Substitutions in a nanobody against the Candida glabrata GCN5 bromodomain

The starting design was a nanobody (VHH) modelled with all three CDR loops against the bromodomain of the histone acetyltransferase GCN5 from Candida glabrata. All structures and effects on binding described here came from computational prediction, not from experiment.

Target sequence: PKRGPHYAAIQNILVELQNHAAAWPFLRPVNKEEVPDYYEFIKEPMDLSTMELKLENNKYEKMEEFIYDARLVCNNCRLYNGENTSYYKYANRLEKFFNNKVKEI

Starting design: QVQLVESGGGMVQPGGSLRLSCAASGFTLDRYPISWVRRAPGKGPEWVSTIDQILDEINYADSVKGRFTISRDNAKNTLYLQMNSLKPEDTALYYCAAHISYLAPGHWGQGTQVTVSS

Structure prediction before any mutation:
Amino acid sequence: PKRGPHYAAIQNILVELQNHAAAWPFLRPVNKEEVPDYYEFIKEPMDLSTMELKLENNKYEKMEEFIYDARLVCNNCRLYNGENTSYYKYANRLEKFFNNKVKEI
Amino acid sequence: QVQLVESGGGMVQPGGSLRLSCAASGFTLDRYPISWVRRAPGKGPEWVSTIDQILDEINYADSVKGRFTISRDNAKNTLYLQMNSLKPEDTALYYCAAHISYLAPGHWGQGTQVTVSS
């Protein structure tokens, strides 16, 4: 299928997110068998690999759709985990990095 | 294959010192938070210390502050726990533990025994 108008910009930002030191918890979907209650708490799960699949399937027609998913990754983490956990802090670091990248668009 | 191998335990008198080692393979130690955990006879696991290079944080349980020091050697991919002023209460099997997958169960080594007795 033909690639969408934002493909290159989104791909660049997504690769940078994936390579960020704080991104490691968010690279893959949460394993339901290992964390059985996760999908009871989180109604809109998202992770960086799922975002990559969506990009390759032309699911990001608007930049705002990509931004929504990126924020969802970080917001889900802060919703599920306590404020004093490392995971919460990783989400904050990753989102700060993302915000700077969005300013450059 | 992820492996953690602890060593350096032994018998020591109260007031003595030991340095534990945890050799990691299958992952890079400085990319994840790594902890020391201990299990005393008849007791559940007790968190001892964590080092997290991503956050630049080192934390200790109150019971070991000032006596234990966590460190690592990135070239050897090895975590250390320097234990000074040892007490009988420090007697336990000591494990290093790494969480390299989000919310998933961590990886633990076999542990190394520390025995502090008169």

Numbering is sequential along each chain and follows no antibody scheme. In the binder's CDR1, Y32 and P33 rested on target W24. In CDR2, D52, I54 and L55 gathered around target Y90, while E57 formed a salt bridge with target K89. In CDR3, Y102 and L103 lay among mostly aromatic and aliphatic target residues, including V30 and Y87, and P105 touched target E34.

The first variant, D52T/L55K, was predicted to bind much more weakly than the start. Binder D52 had hydrogen-bonded to target Y90, and L55 had packed against target S86, K89, Y90 and R93. The variant could not be placed reliably, so its contacts were unknown. Threonine may have missed the hydrogen bond, and lysine may have been repelled by K89 and R93, but the two effects could not be separated.

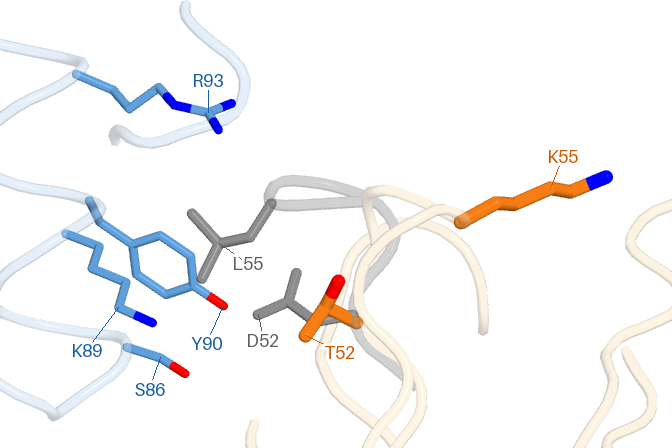
D52T/L55K laid onto the earlier design's pose, with old side chains in gray, new ones in orange and target S86, K89, Y90 and R93 in blue. Here and below, any dashes link polar atoms that lie close in one sampled model; the text goes by what most predictions agree on, which may be fewer bonds.

With I54T in CDR2, predicted affinity fell sharply. The isoleucine had covered target A21, A22 and Y90 while its backbone hydrogen-bonded to target R93. No dependable pose emerged for threonine, which is smaller and more polar and probably covered this nonpolar patch poorly.

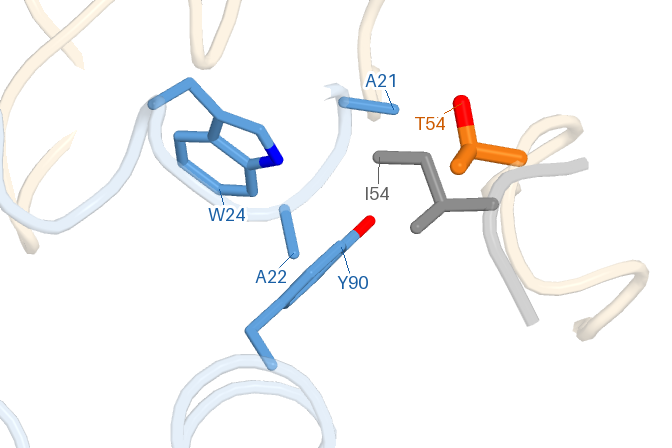
I54T beside target A21, A22, W24 and Y90.

D52Y came out far behind the start in the prediction. It replaced the small carboxylate that had hydrogen-bonded to target Y90 with a bulky, neutral ring. The complex was too uncertain to inspect, but crowding or loss of that bond would be plausible causes.

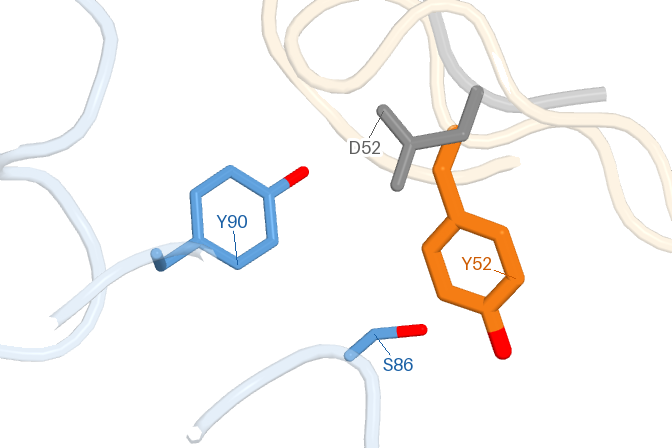
D52Y with target S86 and Y90.

P33I/P105H, spanning CDR1 and CDR3, was predicted to be severely damaging. Binder P33 had contacted target W24, and P105 target E34; their replacements had no trustworthy placement. Proline restricts the backbone, so either substitution might have altered a loop's shape as well as its packing.

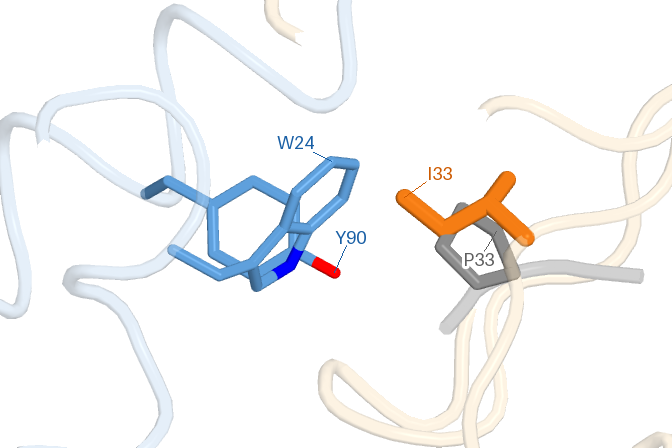
P33I with target W24 and Y90.

Predicted affinity decreased steeply with Y102W in CDR3. The tyrosine had packed against target P25, F26, V30 and Y87 and hydrogen-bonded to target N81. Tryptophan gave no convincing complex, suggesting that aromatic character was not enough and that tyrosine's shape or hydroxyl mattered.

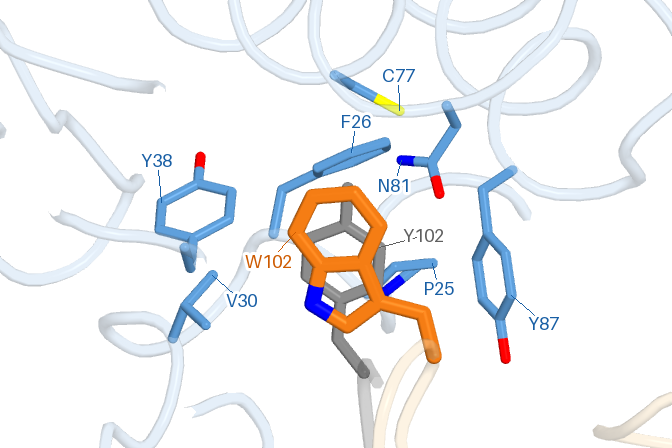
Y102W among target P25, F26, V30, Y38, C77, N81 and Y87.

At the next position, L103V was predicted to bind far more weakly. Leucine had reached target V30, V35, Y38, Y80 and Y87, with a backbone hydrogen bond to Y87. The variant's position was unresolved, but valine, though also hydrophobic, may have been too short to span these residues.

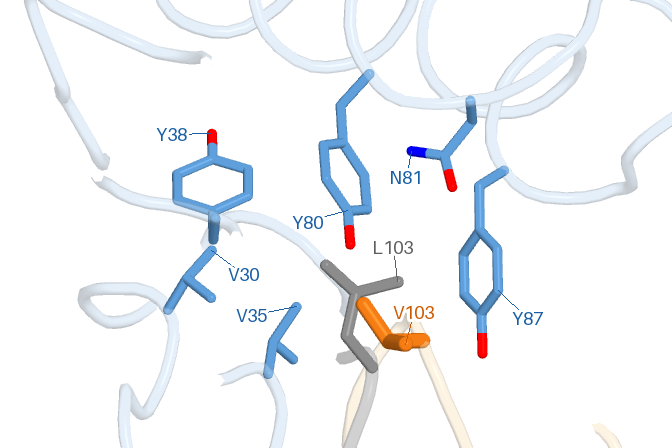
L103V among target V30, V35, Y38, Y80, N81 and Y87.

I54L caused a large fall in predicted affinity, leaving the start as the running best. No reliable pose showed whether the contacts with target A21, A22 and Y90 survived. Because leucine and isoleucine differ in branching and not in size, the result hinted at a preference for shape.

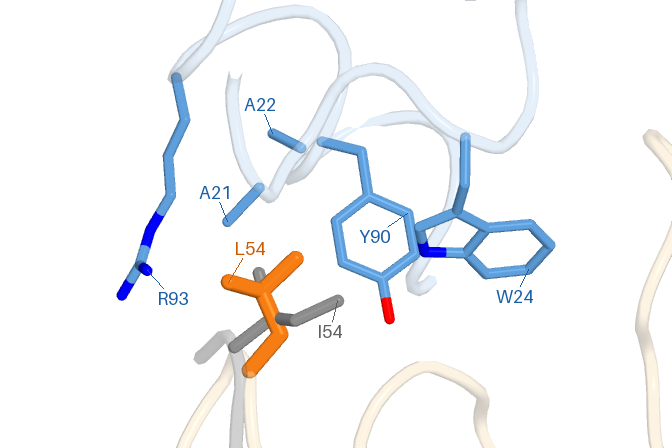
I54L beside target A21, A22, W24, Y90 and R93.

Y32H in CDR1 came out ahead in the prediction and became the running best. Histidine lay against target W24 as tyrosine had, and the neighboring binder residue R31 gained a contact with target A21. The smaller ring may have let the loop settle closer while preserving the packing on tryptophan.

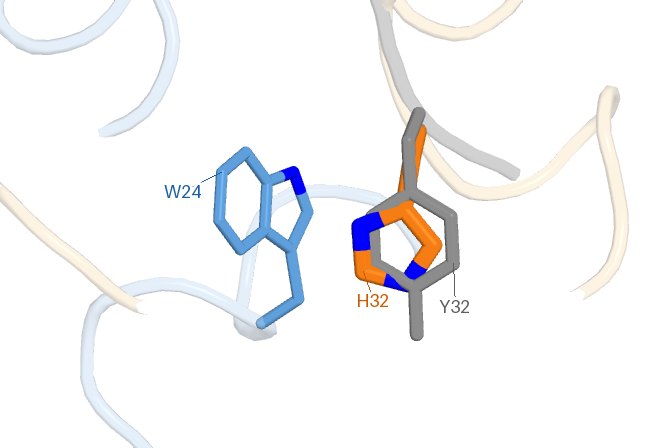
Y32H against target W24.

When S101K was added in CDR3, predicted affinity rose, and the substitution was carried forward with Y32H. Serine had only grazed target W24 and Y87, whereas lysine packed against target E34 and formed a salt bridge with it. Binder L103 also regained a contact with target V30 seen in the start. The likeliest benefit was a positive side chain long enough to reach the acidic residue in the target's loop.

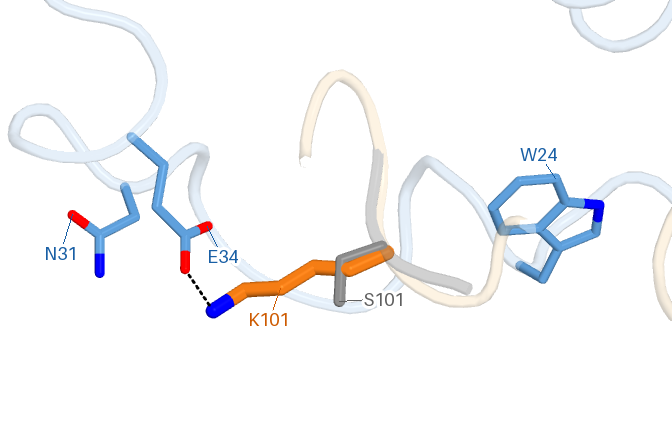
S101K with target W24, N31 and E34.

On this Y32H/S101K background, L55Y was predicted to be highly damaging. Leucine had fitted against target S86, K89, Y90 and R93, along one face of a helix. Tyrosine yielded no credible pose, perhaps because its long, rigid ring could not fit among those side chains.

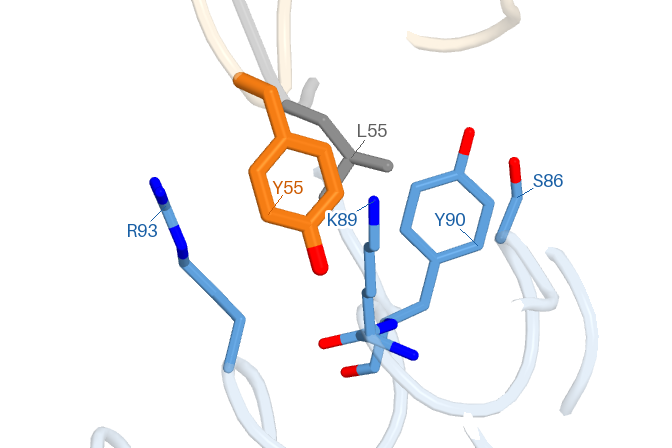
L55Y against target S86, K89, Y90 and R93.

L103S fell far behind the running best in the prediction, and its binding geometry was uncertain. Serine removed most of the hydrocarbon that had met target V30, V35, Y38, Y80 and Y87. Together with L103V, this suggested that the site needed a nonpolar side chain with leucine's reach.

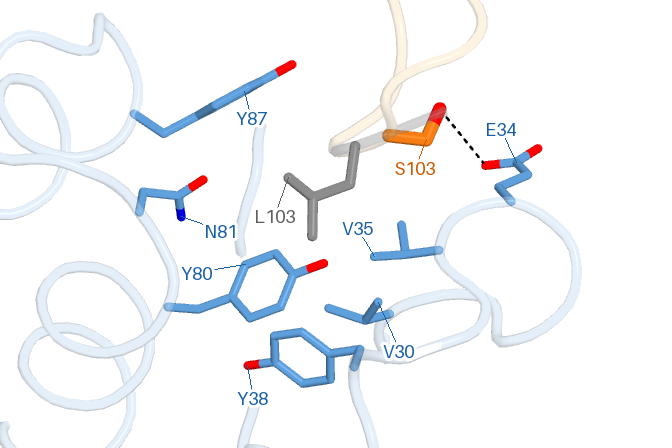
L103S among target V30, E34, V35, Y38, Y80, N81 and Y87.

I54L was tried again, now alongside Y32H/S101K, and predicted affinity decreased, though less drastically than before. This time the complex could be read: leucine kept the contacts with target A21, A22 and Y90 and the backbone hydrogen bond to target R93, but binder L55 lost its packing against R93. The altered branching may have nudged that neighbor aside. Isoleucine was retained.

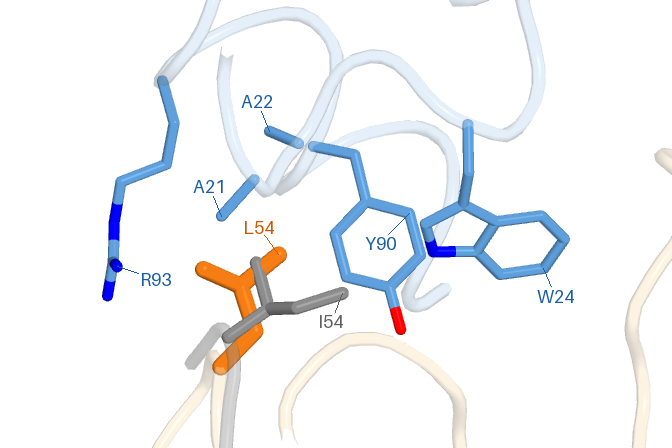
I54L with target A21, A22, W24, Y90 and R93.

Y102H was predicted to bind much more weakly. In the running best, tyrosine touched target P25, V30 and Y87 and hydrogen-bonded to target N81, while the histidine variant had no well-defined pose. The shorter ring probably could not both fill the site and reach N81. Rings larger and smaller than tyrosine's had now fared poorly here.

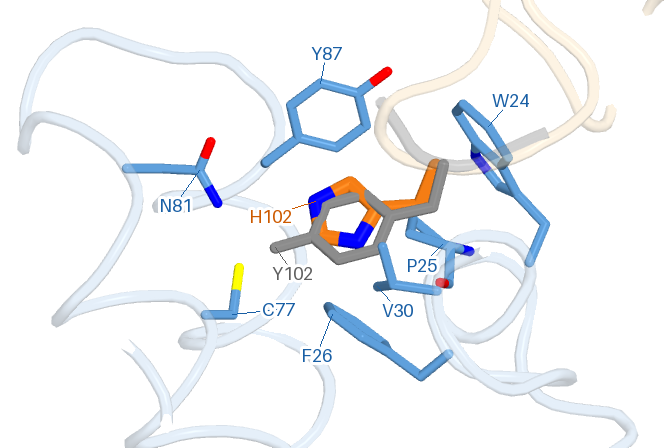
Y102H among target W24, P25, F26, V30, C77, N81 and Y87.

With H99D in CDR3, predicted affinity increased, making Y32H/H99D/S101K the running best. Histidine had made only glancing contact with target W24. Aspartate packed against both W24 and target Y87 and hydrogen-bonded to the latter. A carboxylate is a good acceptor for a tyrosine hydroxyl, so this bond plausibly explained the gain, echoing the pairing of binder D52 with target Y90.

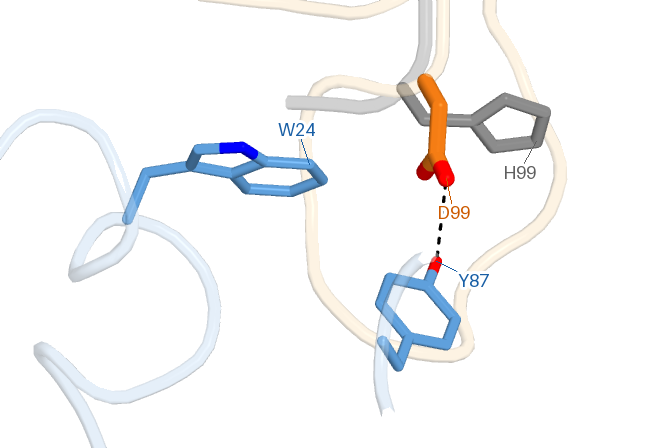
H99D with target W24 and Y87.

I100L/G106E, also in CDR3, was predicted to be advantageous, and both substitutions were kept. Binder position 100 merely brushed target W24 before and after, and position 106 had no consistent target contact as either residue. The contacts did not explain the gain, and neither substitution could be credited alone.

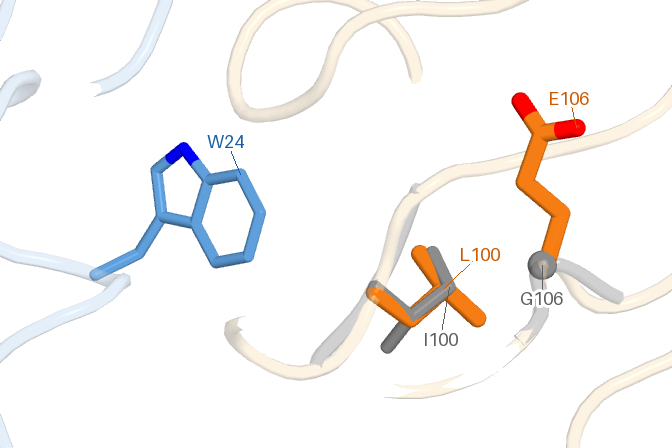
I100L/G106E with target W24.

Predicted affinity fell sharply with I54W, and the running best stood. Isoleucine's packing on target A21, A22 and Y90 gave way to a complex that could not be modelled with confidence. Tryptophan was probably too bulky for a spot where threonine and leucine had also come out behind.

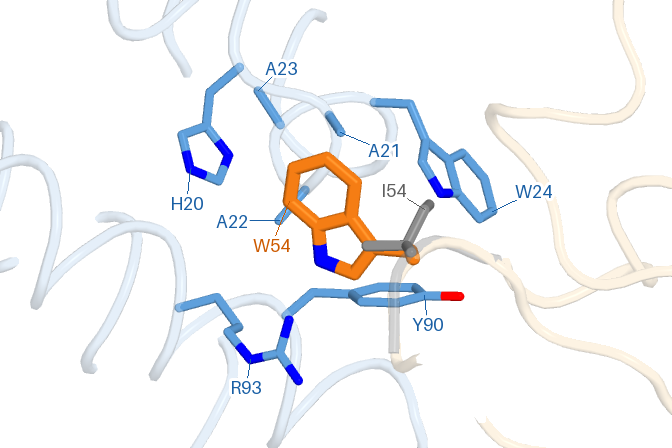
I54W laid onto the earlier design's pose, with target H20, A21, A22, A23, W24, Y90 and R93.

The best design overall was Y32H/H99D/I100L/S101K/G106E. It was predicted to bind far more tightly than the start, with a confidently modelled interface in which binder R31 also hydrogen-bonded to the backbone of target N19.

Final design: QVQLVESGGGMVQPGGSLRLSCAASGFTLDRHPISWVRRAPGKGPEWVSTIDQILDEINYADSVKGRFTISRDNAKNTLYLQMNSLKPEDTALYYCAADLKYLAPEHWGQGTQVTVSS

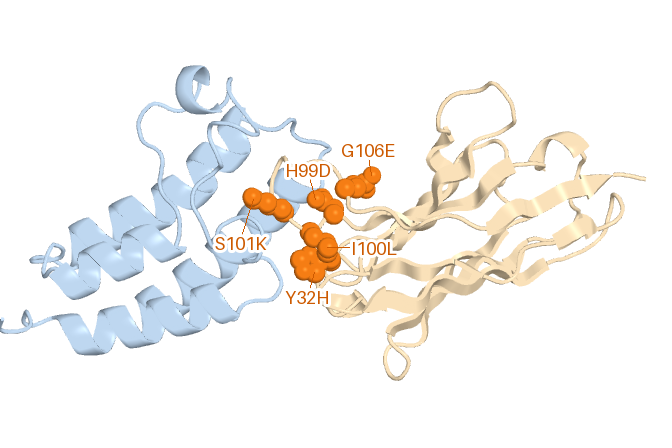
The whole final complex, with the target in pale blue, the binder in pale orange and side chains that differ from the start as orange spheres.

The predictions favored a binder built on two closely fitted patches. In CDR2, they favored isoleucine at 54 against target A21, A22 and Y90, leucine at 55 along the helix bearing Y90, and aspartate at 52 as that tyrosine's hydrogen-bond partner. In CDR3, they favored tyrosine at 102 reaching target N81 and leucine at 103 among the target's valines and tyrosines. Around these patches, predicted affinity benefited from histidine at 32 on target W24, aspartate at 99 for target Y87 and lysine at 101 for target E34, as well as from the unexplained L100/E106 pair. The salt bridge from binder E57 to target K89 persisted but was never tested.

The predictions argued against large aromatics at binder positions 52, 54 and 55, a polar or differently branched residue at 54, tryptophan or histidine at 102, and shorter side chains at 103. D52T/L55K and P33I/P105H were disfavored as pairs, with their individual effects unknown. On the whole, the predictions favored leaving the closely packed residues intact and adding polar partners for the target at positions that had scarcely engaged it.